Target, a GCN5-related N-acetyltransferase from Eubacteriales (possibly one domain of it): MVELRPVDKNNIDDVLTLEVHEYQKSYVSTVAESLAQAYAYNDNAYPFAVYSGDEIVGFIMMGYYEVKQYYTLWKFLIDKDHQRRGYGRQALALGIKFLKDRFDVDSVYTGVVPGNAVANRLYRSVGFVPTGLIELGMEEMRLVLSQEGQ
Starting design, a 90-residue minibinder: VSKGEVIDIIIALHMAKRKSDEVIELAKELSDGSEIAKELLSLLEKEVKEFWDKVDSLDIEDEEDAEEIKEMINKMAVFLAETHEILEEQ

Computed backbone of the complex, before any changes:
Amino acid sequence: MVELRPVDKNNIDDVLTLEVHEYQKSYVSTVAESLAQAYAYNDNAYPFAVYSGDEIVGFIMMGYYEVKQYYTLWKFLIDKDHQRRGYGRQALALGIKFLKDRFDVDSVYTGVVPGNAVANRLYRSVGFVPTGLIELGMEEMRLVLSQEGQ
Amino acid sequence: VSKGEVIDIIIALHMAKRKSDEVIELAKELSDGSEIAKELLSLLEKEVKEFWDKVDSLDIEDEEDAEEIKEMINKMAVFLAETHEILEEQ
Repeated sequence: MVELRPVDKNNIDDVLTLEVHEYQKSYVSTVAESLAQAYAYNDNAYPFAVYSGDEIVGFIMMGYYEVKQYYTLWKFLIDKDHQRRGYGRQALALGIKFLKDRFDVDSVYTGVVPGNAVANRLYRSVGFVPTGLIELGMEEMRLVLSQEGQ
Repeated sequence: VSKGEVIDIIIALHMAKRKSDEVIELAKELSDGSEIAKELLSLLEKEVKEFWDKVDSLDIEDEEDAEEIKEMINKMAVFLAETHEILEEQ
């Protein structure tokens, strides 16, 4: 079971220590790169640390992409020593819930670097479907959210 | 071109560089035992050099140049993914 905590002065040092495996580094931005983008986008980026109990296990950043006017799973990584424990799927579900609860979105978008089969399979298993577009070196995918409760 | 868009492009270029370095390294490792890998290494080095030379000649803050760089990034990402797949079969 994981929780999302906003990145802040109390956890930033721990967040910056997160790493993926060497073979994954060509598929994912670093935390420092992601936070630089969050800084540039001001109120349109929502960076979170992923915790299992008191242990930091990952980073997930949701966002609003003004160019296309939609909400995104923008950055996502699980620390190399904590992968394959279900933390990724749990964090992804919480990030999508954050967007739905906060902004009442009908869809969530994401991008995957061509050739990243692991991320592609994970996103498809959650219901993301390719849109057929590529942007900034990433294949775009869309998750259509069902309406729940009226 | 907005500051956010400039930063997005710079980070995408960093990602392209990391991917190209990985694929070139793999091609070098395989070149002694594969003529296909040797040919792909030559192609990779040429295409990656031309990519960076062109990026360096463009103004990332200019709207038309920024769009050209983004198109180049997309094409390079596909080229690197396809080349990587072929190399893994060697």

Enzymes of this family transfer acetyl groups from acetyl-CoA. The structures and the outcomes below all came from a structure prediction model; nothing was measured in an assay.

The binder met the target with two helices, 1 and 3. Helix 1 ran along the target segment that holds K25, S26, Y27, E33, Q37 and Y41. On it, G4 made a backbone H-bond to target Y41, D8 made H-bonds to target Q37 and Y41, I7 and I11 lay over the Q37 stretch, and A12 sat against target L136. Further along, M15 rested on target Y27 and V28, R18 formed a salt bridge with target E33, and K19 and E22 reached target S26. Helix 3 covered a second patch, made of target P114, I134, E135, L136 and G137. There K70 and I73 touched L136, A77 and A81 lay on P114, and the side chain of N74 made H-bonds to the backbone of I134, L136 and G137. The first parent was this starting design.

## Mutant 1: D8E/E22Y

Two mutations on helix 1 were made together. In the parent, D8 made H-bonds to target Q37 and Y41 and also touched L136, while E22 made an H-bond to target S26. The interaction made by the D8E/E22Y variant was predicted to lose strength against the parent, which was kept. E8 held its H-bond to Q37 but lost the one to Y41, and Y22 settled on nothing in particular. The longer acid may have fitted less well between its two partners, though this pair alone could not say which mutation did the harm.

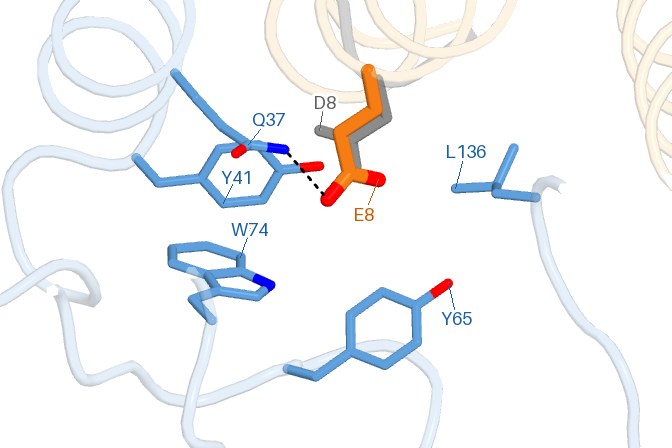
Close-up of D8E, with the old side chain in gray, the new one in orange and target residues Q37, Y41, Y65, W74 and L136 in blue. Here and below, any dashes link polar atoms that lie close in one sampled model; only those that persist from model to model count as bonds in the text.

## Mutant 2: E22Y

This mutation was now tried alone, with D8 intact. E22 sat near the far end of the helix 1 contact, where it made its H-bond to target S26. From what the model said, E22Y likely enhanced binding, and it was carried into the new parent. Y22 gave up the S26 contact and lay against target Y23 instead, so one aromatic ring meeting another probably outweighed a single H-bond. The result also pointed back at D8E as the likely cost in the previous mutant.

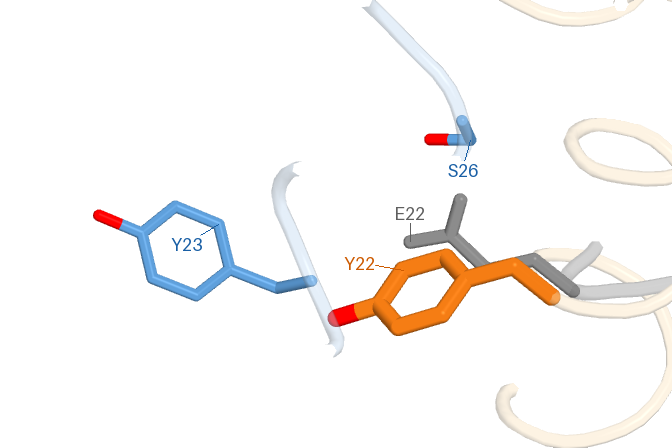
Close-up of E22Y beside target residues Y23 and S26.

## Mutant 3: D8Q/I11T

Both mutations fell on helix 1. D8 made its H-bonds to target Q37 and Y41, and I11, one turn along, lay against target E33 and Q37. D8Q/I11T was predicted to weaken binding severely, and the parent stayed. The model no longer found a placement it trusted, so there were no new contacts to read. Q8 lacked the acid's charge and T11 offered less greasy surface than isoleucine; either loss could have mattered, and the pair did not separate them.

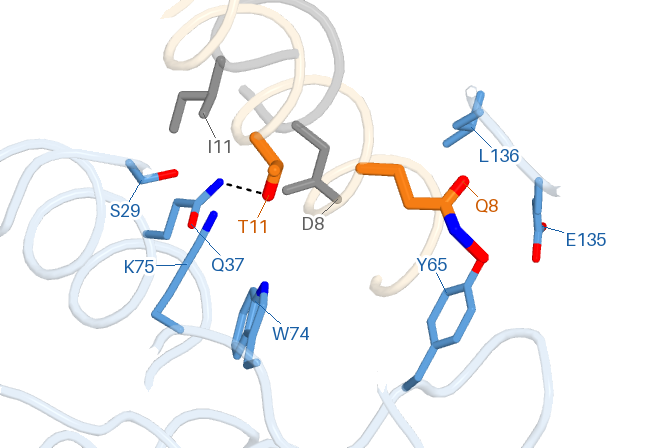
Close-up of D8Q and I11T with target residues S29, Q37, Y65, W74, K75, E135 and L136.

## Mutant 4: A12N

A12 was a small residue on helix 1 that rested against target L136. The interaction between the target and the A12N variant was predicted to suffer badly, and the parent stayed. The binder lost its dependable position on the target. Asparagine is larger and polar, and it would have put an amide against a leucine, which is probably a poor exchange.

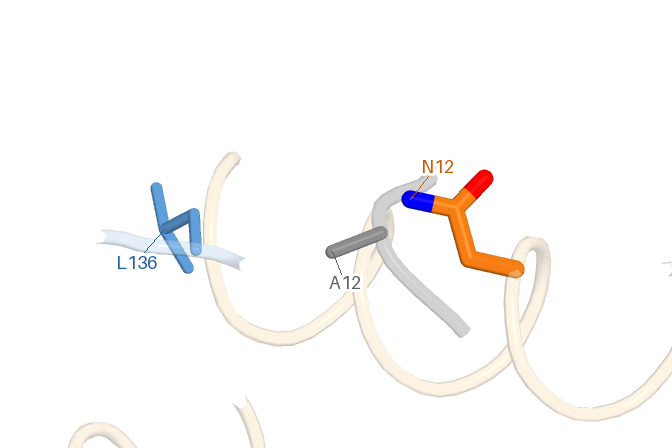
Close-up of A12N, laid onto the earlier design's pose, next to target residue L136.

## Mutant 5: G4S/N74M

One mutation sat on each contacting helix. G4 made a backbone H-bond to target Y41. N74, on helix 3, used its side chain for H-bonds to the backbone of target I134, L136 and G137, and also lay against I134 and E135. The interaction made by the G4S/N74M variant was predicted to lose a great deal of strength against the parent, which was kept. No reliable pose came back. Methionine cannot replace asparagine's H-bonds, which may account for much of the loss, but G4S was present too and its share stayed unknown.

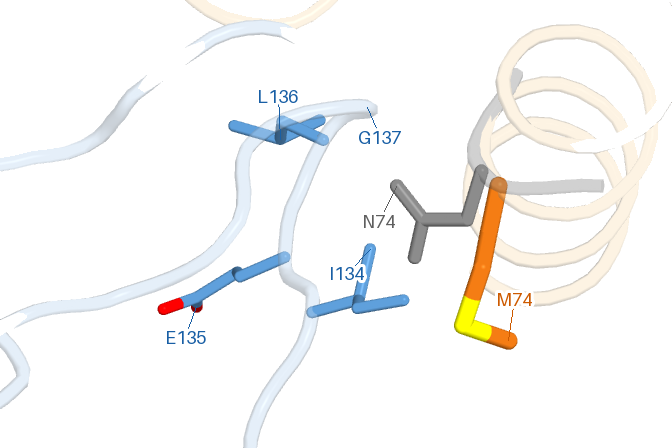
Close-up of N74M with target residues I134, E135, L136 and G137.

## Mutant 6: I73V/N74I

These neighbors both sat on helix 3. I73 touched target L136, and N74 held its set of H-bonds to the target's backbone. From what the model said, I73V/N74I likely diminished binding by a wide margin, and the parent stayed. Again the complex could not be placed with any certainty. I74 has no polar group for the backbone it would face, a likely reason for the drop, while V73 kept the greasy character of the old residue but was never judged on its own here.

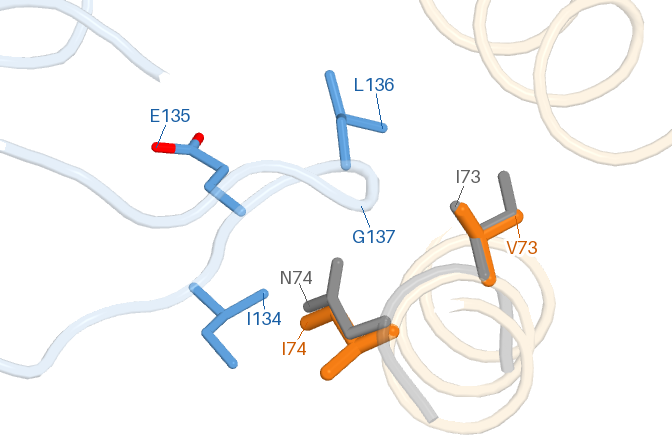
Close-up of I73V and N74I with target residues I134, E135, L136 and G137.

## Mutant 7: N74L

This time N74 was changed alone, losing the side chain that bonded to the backbone of target I134, L136 and G137. N74L was predicted to weaken binding greatly, and the parent stayed. The model gave no pose worth reading. Leucine is close to asparagine in size but cannot form H-bonds through its side chain, so the missing polarity was the probable cause.

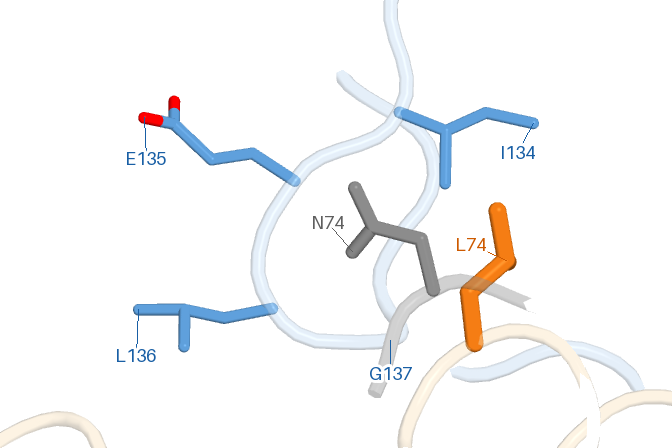
Close-up of N74L with target residues I134, E135, L136 and G137.

## Mutant 8: N74R

The same position then received a side chain that was polar, but long and positively charged. The parent's N74 still made its three backbone H-bonds and lay against target I134 and E135. The interaction between the target and the N74R variant was predicted to suffer heavily, and the parent stayed. R74 kept its contact with I134, but none of the H-bonds survived. Being able to form H-bonds was evidently not enough in the model; the arginine was probably too long to stand in for the compact amide.

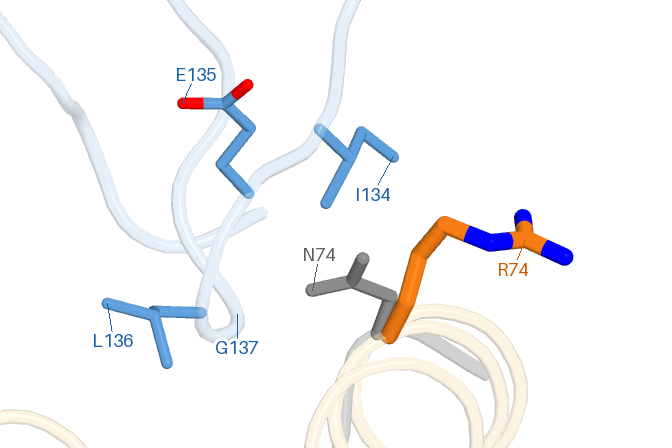
Close-up of N74R with target residues I134, E135, L136 and G137.

## Mutant 9: H84W

H84 lay toward the end of helix 3, at the edge of the interface, and only grazed target Y27. The interaction made by the H84W variant was predicted to lose strength against the parent, which was kept. W84 made the same faint contact with Y27 as the histidine had. The contacts therefore did not explain the result, beyond showing that a larger ring gained no hold there.

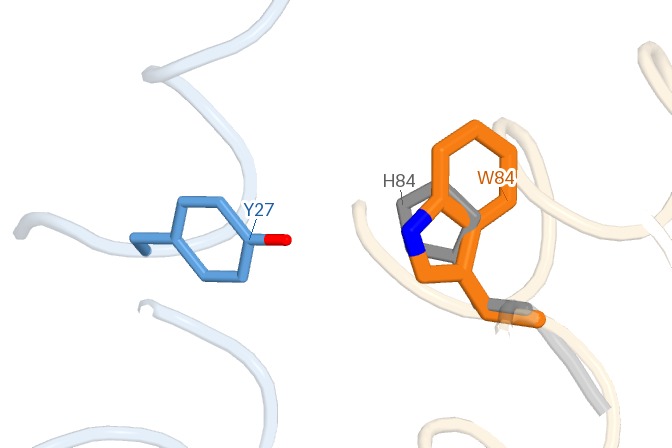
Close-up of H84W beside target residue Y27.

## Mutant 10: D8T

D8 was revisited alone, with its H-bonds to target Q37 and Y41 and its contact with the Y41 ring. From what the model said, D8T likely diminished binding by a large amount, and the parent stayed. No trustworthy pose remained. Threonine can form H-bonds but carries no charge, so the loss of the acid was a plausible cause.

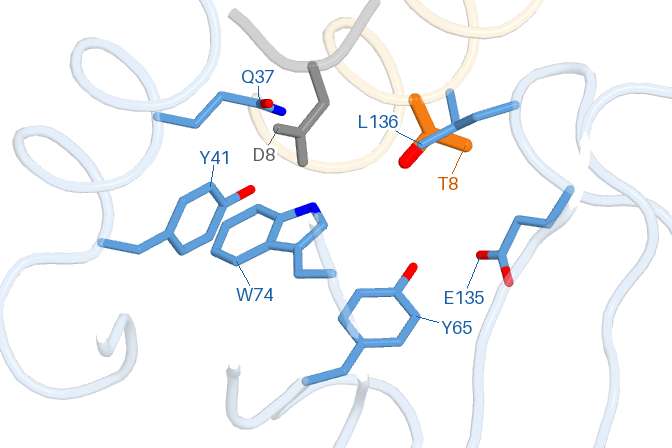
Close-up of D8T, laid onto the earlier design's pose, with target residues Q37, Y41, Y65, W74, E135 and L136.

## Mutant 11: D8S/Y22A

Two helix 1 mutations were combined. D8 had its usual bonds to target Q37 and Y41, and Y22 lay on target Y23. D8S/Y22A was predicted to weaken binding, and the parent stayed. S8 kept both H-bonds but no longer lay against Y41, and A22 had no lasting contact. The smaller, uncharged S8 and the lost ring at position 22 were both possible causes, and this pair could not divide the blame.

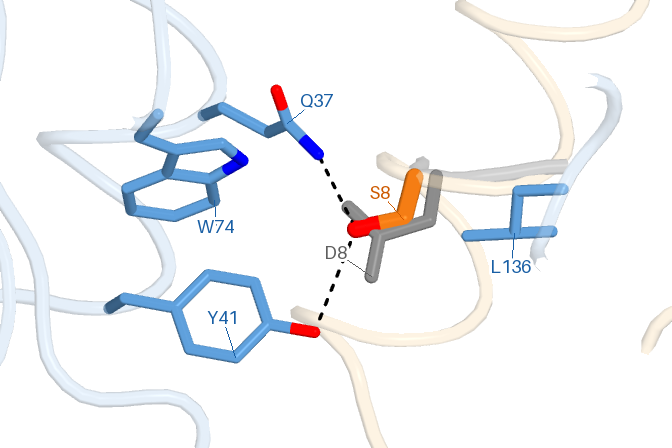
Close-up of D8S with target residues Q37, Y41, W74 and L136.

## Mutant 12: D8R/A77V

One mutation reversed the charge at D8, which bonded to target Q37 and Y41. The other enlarged A77, a helix 3 residue lying on target P114 and G137. The interaction between the target and the D8R/A77V variant was predicted to suffer greatly, and the parent stayed. R8 kept an H-bond to Y41 and spread over Y41, Y65, W74 and L136, but lost Q37. V77 touched the same residues as A77 had, while N74 lost its H-bond to the backbone of I134. More contact at position 8 did not make up for the exchange of acid for base, if that was the cause; A77V could have contributed.

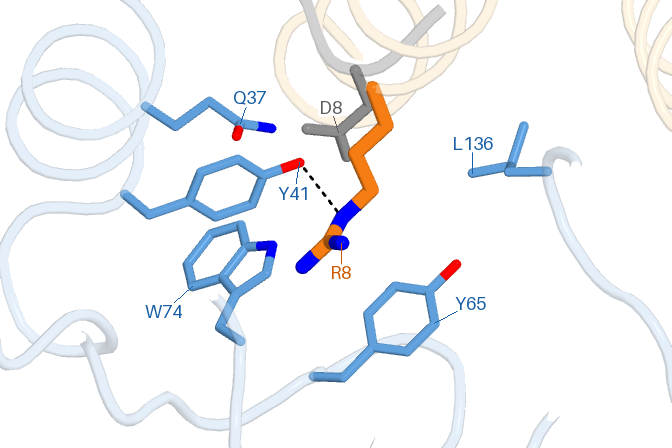
Close-up of D8R with target residues Q37, Y41, Y65, W74 and L136.

## Mutant 13: I73R

I73 on helix 3 rested against target L136. The interaction made by the I73R variant was predicted to lose much of its strength against the parent, which was kept. The model could not settle the binder on the site. A charged side chain facing a leucine was the likely problem.

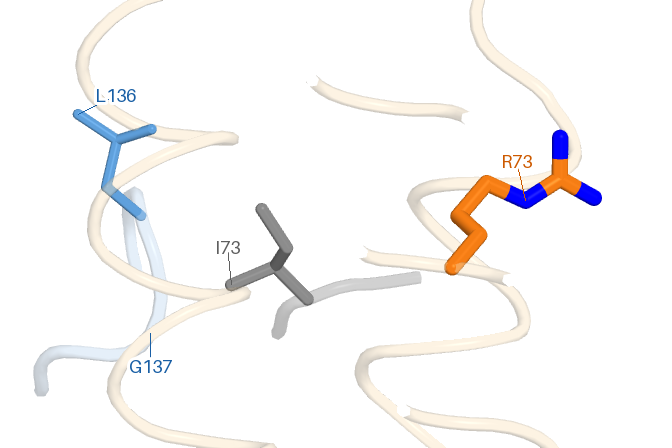
Close-up of I73R, laid onto the earlier design's pose, with target residues L136 and G137.

## Mutant 14: H84E

Position 84 came up again, its histidine still only brushing target Y27. From what the model said, H84E likely enhanced binding, and it joined E22Y in the new parent. E84 itself touched Y27 no more than H84 had. The changes appeared elsewhere: D8 gained an H-bond to target Y65 and lay against its ring, while K19 lost an H-bond to Y27. The new D8 contacts may have helped, but how a mutation at position 84 produced them was not clear.

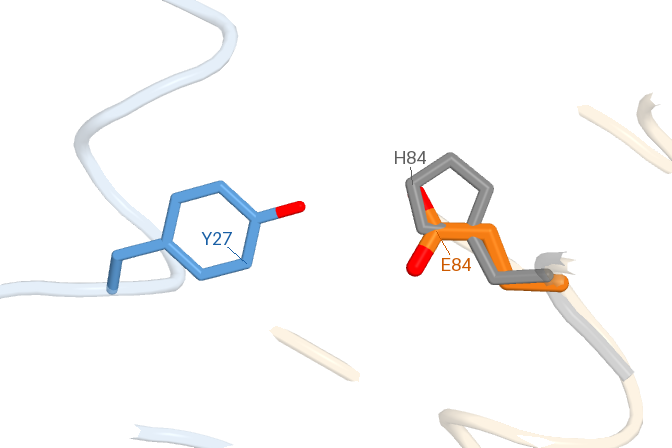
Close-up of H84E beside target residue Y27.

## Mutant 15: K19R/Y22A

Both mutations lay on helix 1. K19 rested on target S26, and Y22 lay on target Y23. K19R/Y22A was predicted to improve binding, and both mutations were carried into the new parent, with A now replacing the earlier Y at position 22. R19 made an H-bond to S26 and spread over S26, Y27 and V113, while A22 just grazed S26. M15 also reached V113, and R18 came to lie on S26. The broader reach of arginine probably helped, though the effect of Y22A was not isolated.

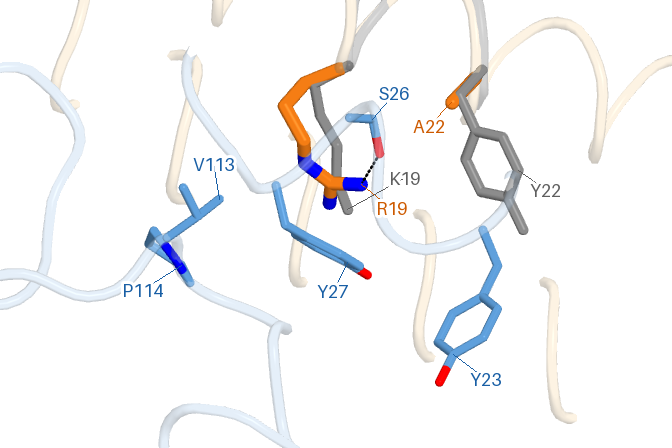
Close-up of K19R and Y22A with target residues Y23, S26, Y27, V113 and P114.

## Mutant 16: A77Y

A77 lay on target P114 and G137, a snug spot on helix 3. The interaction between the target and the A77Y variant was predicted to suffer severely, and the parent stayed. Y77 touched P114, G137 and also V113, and M15 picked up S26. Yet D8 lost its H-bond to Y65 and its contacts with Y65 and L136. The bulky ring may have shifted the binder enough to cost helix 1 its hold.

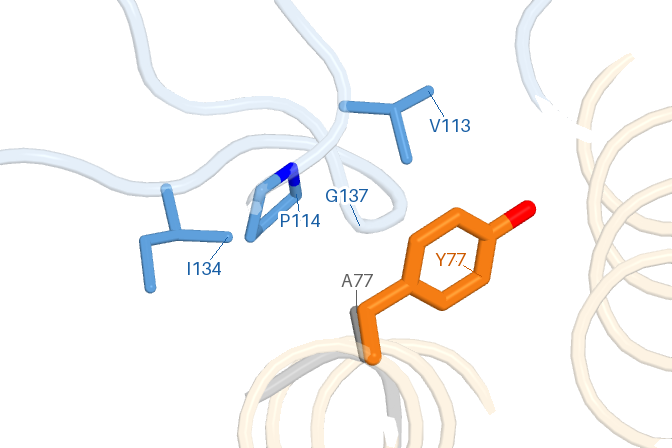
Close-up of A77Y with target residues V113, P114, I134 and G137.

## Mutant 17: I73R

The mutation at I73 was repeated in the newer parent, where the isoleucine still sat against target L136. The interaction made by the I73R variant was again predicted to lose much of its strength against the parent, which was kept. As before, no dependable pose was found. The earlier inference still fitted: a positive charge is poorly matched to leucine.

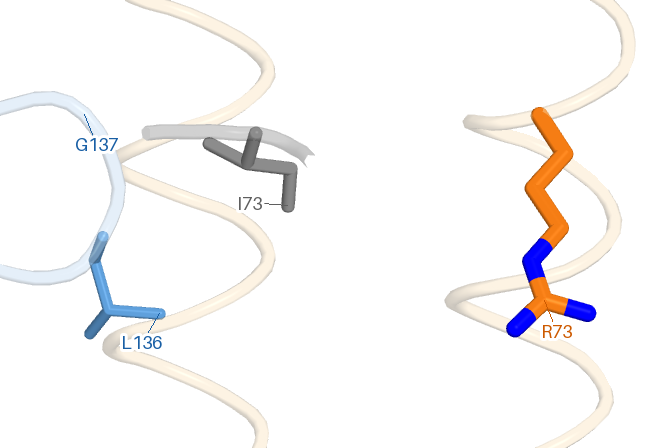
Close-up of I73R, laid onto the earlier design's pose, with target residues L136 and G137.

## Final design

The best design overall was the K19R/Y22A mutant, which also carried H84E. Relative to the start it held K19R, E22A and H84E, and its binding was predicted to be far stronger.

Final design: VSKGEVIDIIIALHMAKRRSDAVIELAKELSDGSEIAKELLSLLEKEVKEFWDKVDSLDIEDEEDAEEIKEMINKMAVFLAETEEILEEQ

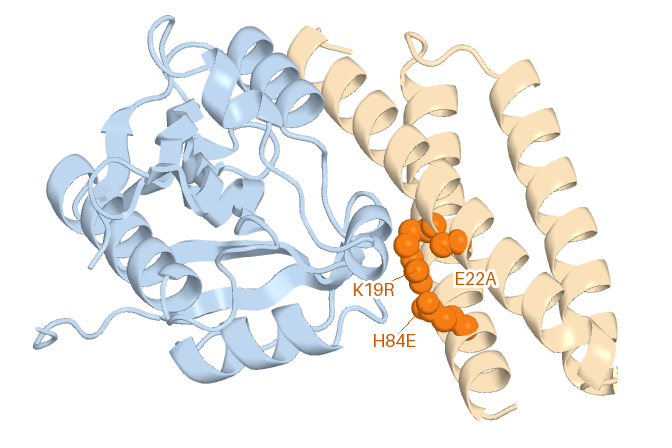
The whole final complex, with the target in pale blue, the binder in pale orange and the side chains that differ from the start as orange spheres.

## What this target wants from a binder

The predictions favored a helix 1 with an aspartate at position 8, facing target Q37 and Y41. Every replacement tried there ranked lower. D8T failed alone, and D8E was implicated once E22Y had succeeded without it; Q, S and R were seen only alongside other mutations. A12 was best left small and nonpolar against target L136, judging by A12N. G4 and I11 were changed only in company, so their importance was suggested rather than shown.

On helix 3, N74 looked essential: a compact amide that bonds to the backbone of target I134, L136 and G137. Neither greasy leucine nor long, charged arginine replaced it. I73 needed to stay greasy against L136, and arginine there failed in two parents; valine was not tested alone. A77 favored a small side chain over target P114 and G137, since tyrosine was costly even while adding contact.

The edges allowed more change. Arginine at position 19, reaching target S26, Y27 and V113, was favored in combination with alanine at 22, although tyrosine at 22 had earlier beaten glutamate. At position 84 glutamate was favored and tryptophan was not; in the final model E84 made an H-bond to target Y27. The predictions thus advised keeping the D8 and N74 H-bonds, keeping charge away from L136 at position 73 and bulk away from position 77, and seeking gains around the rim.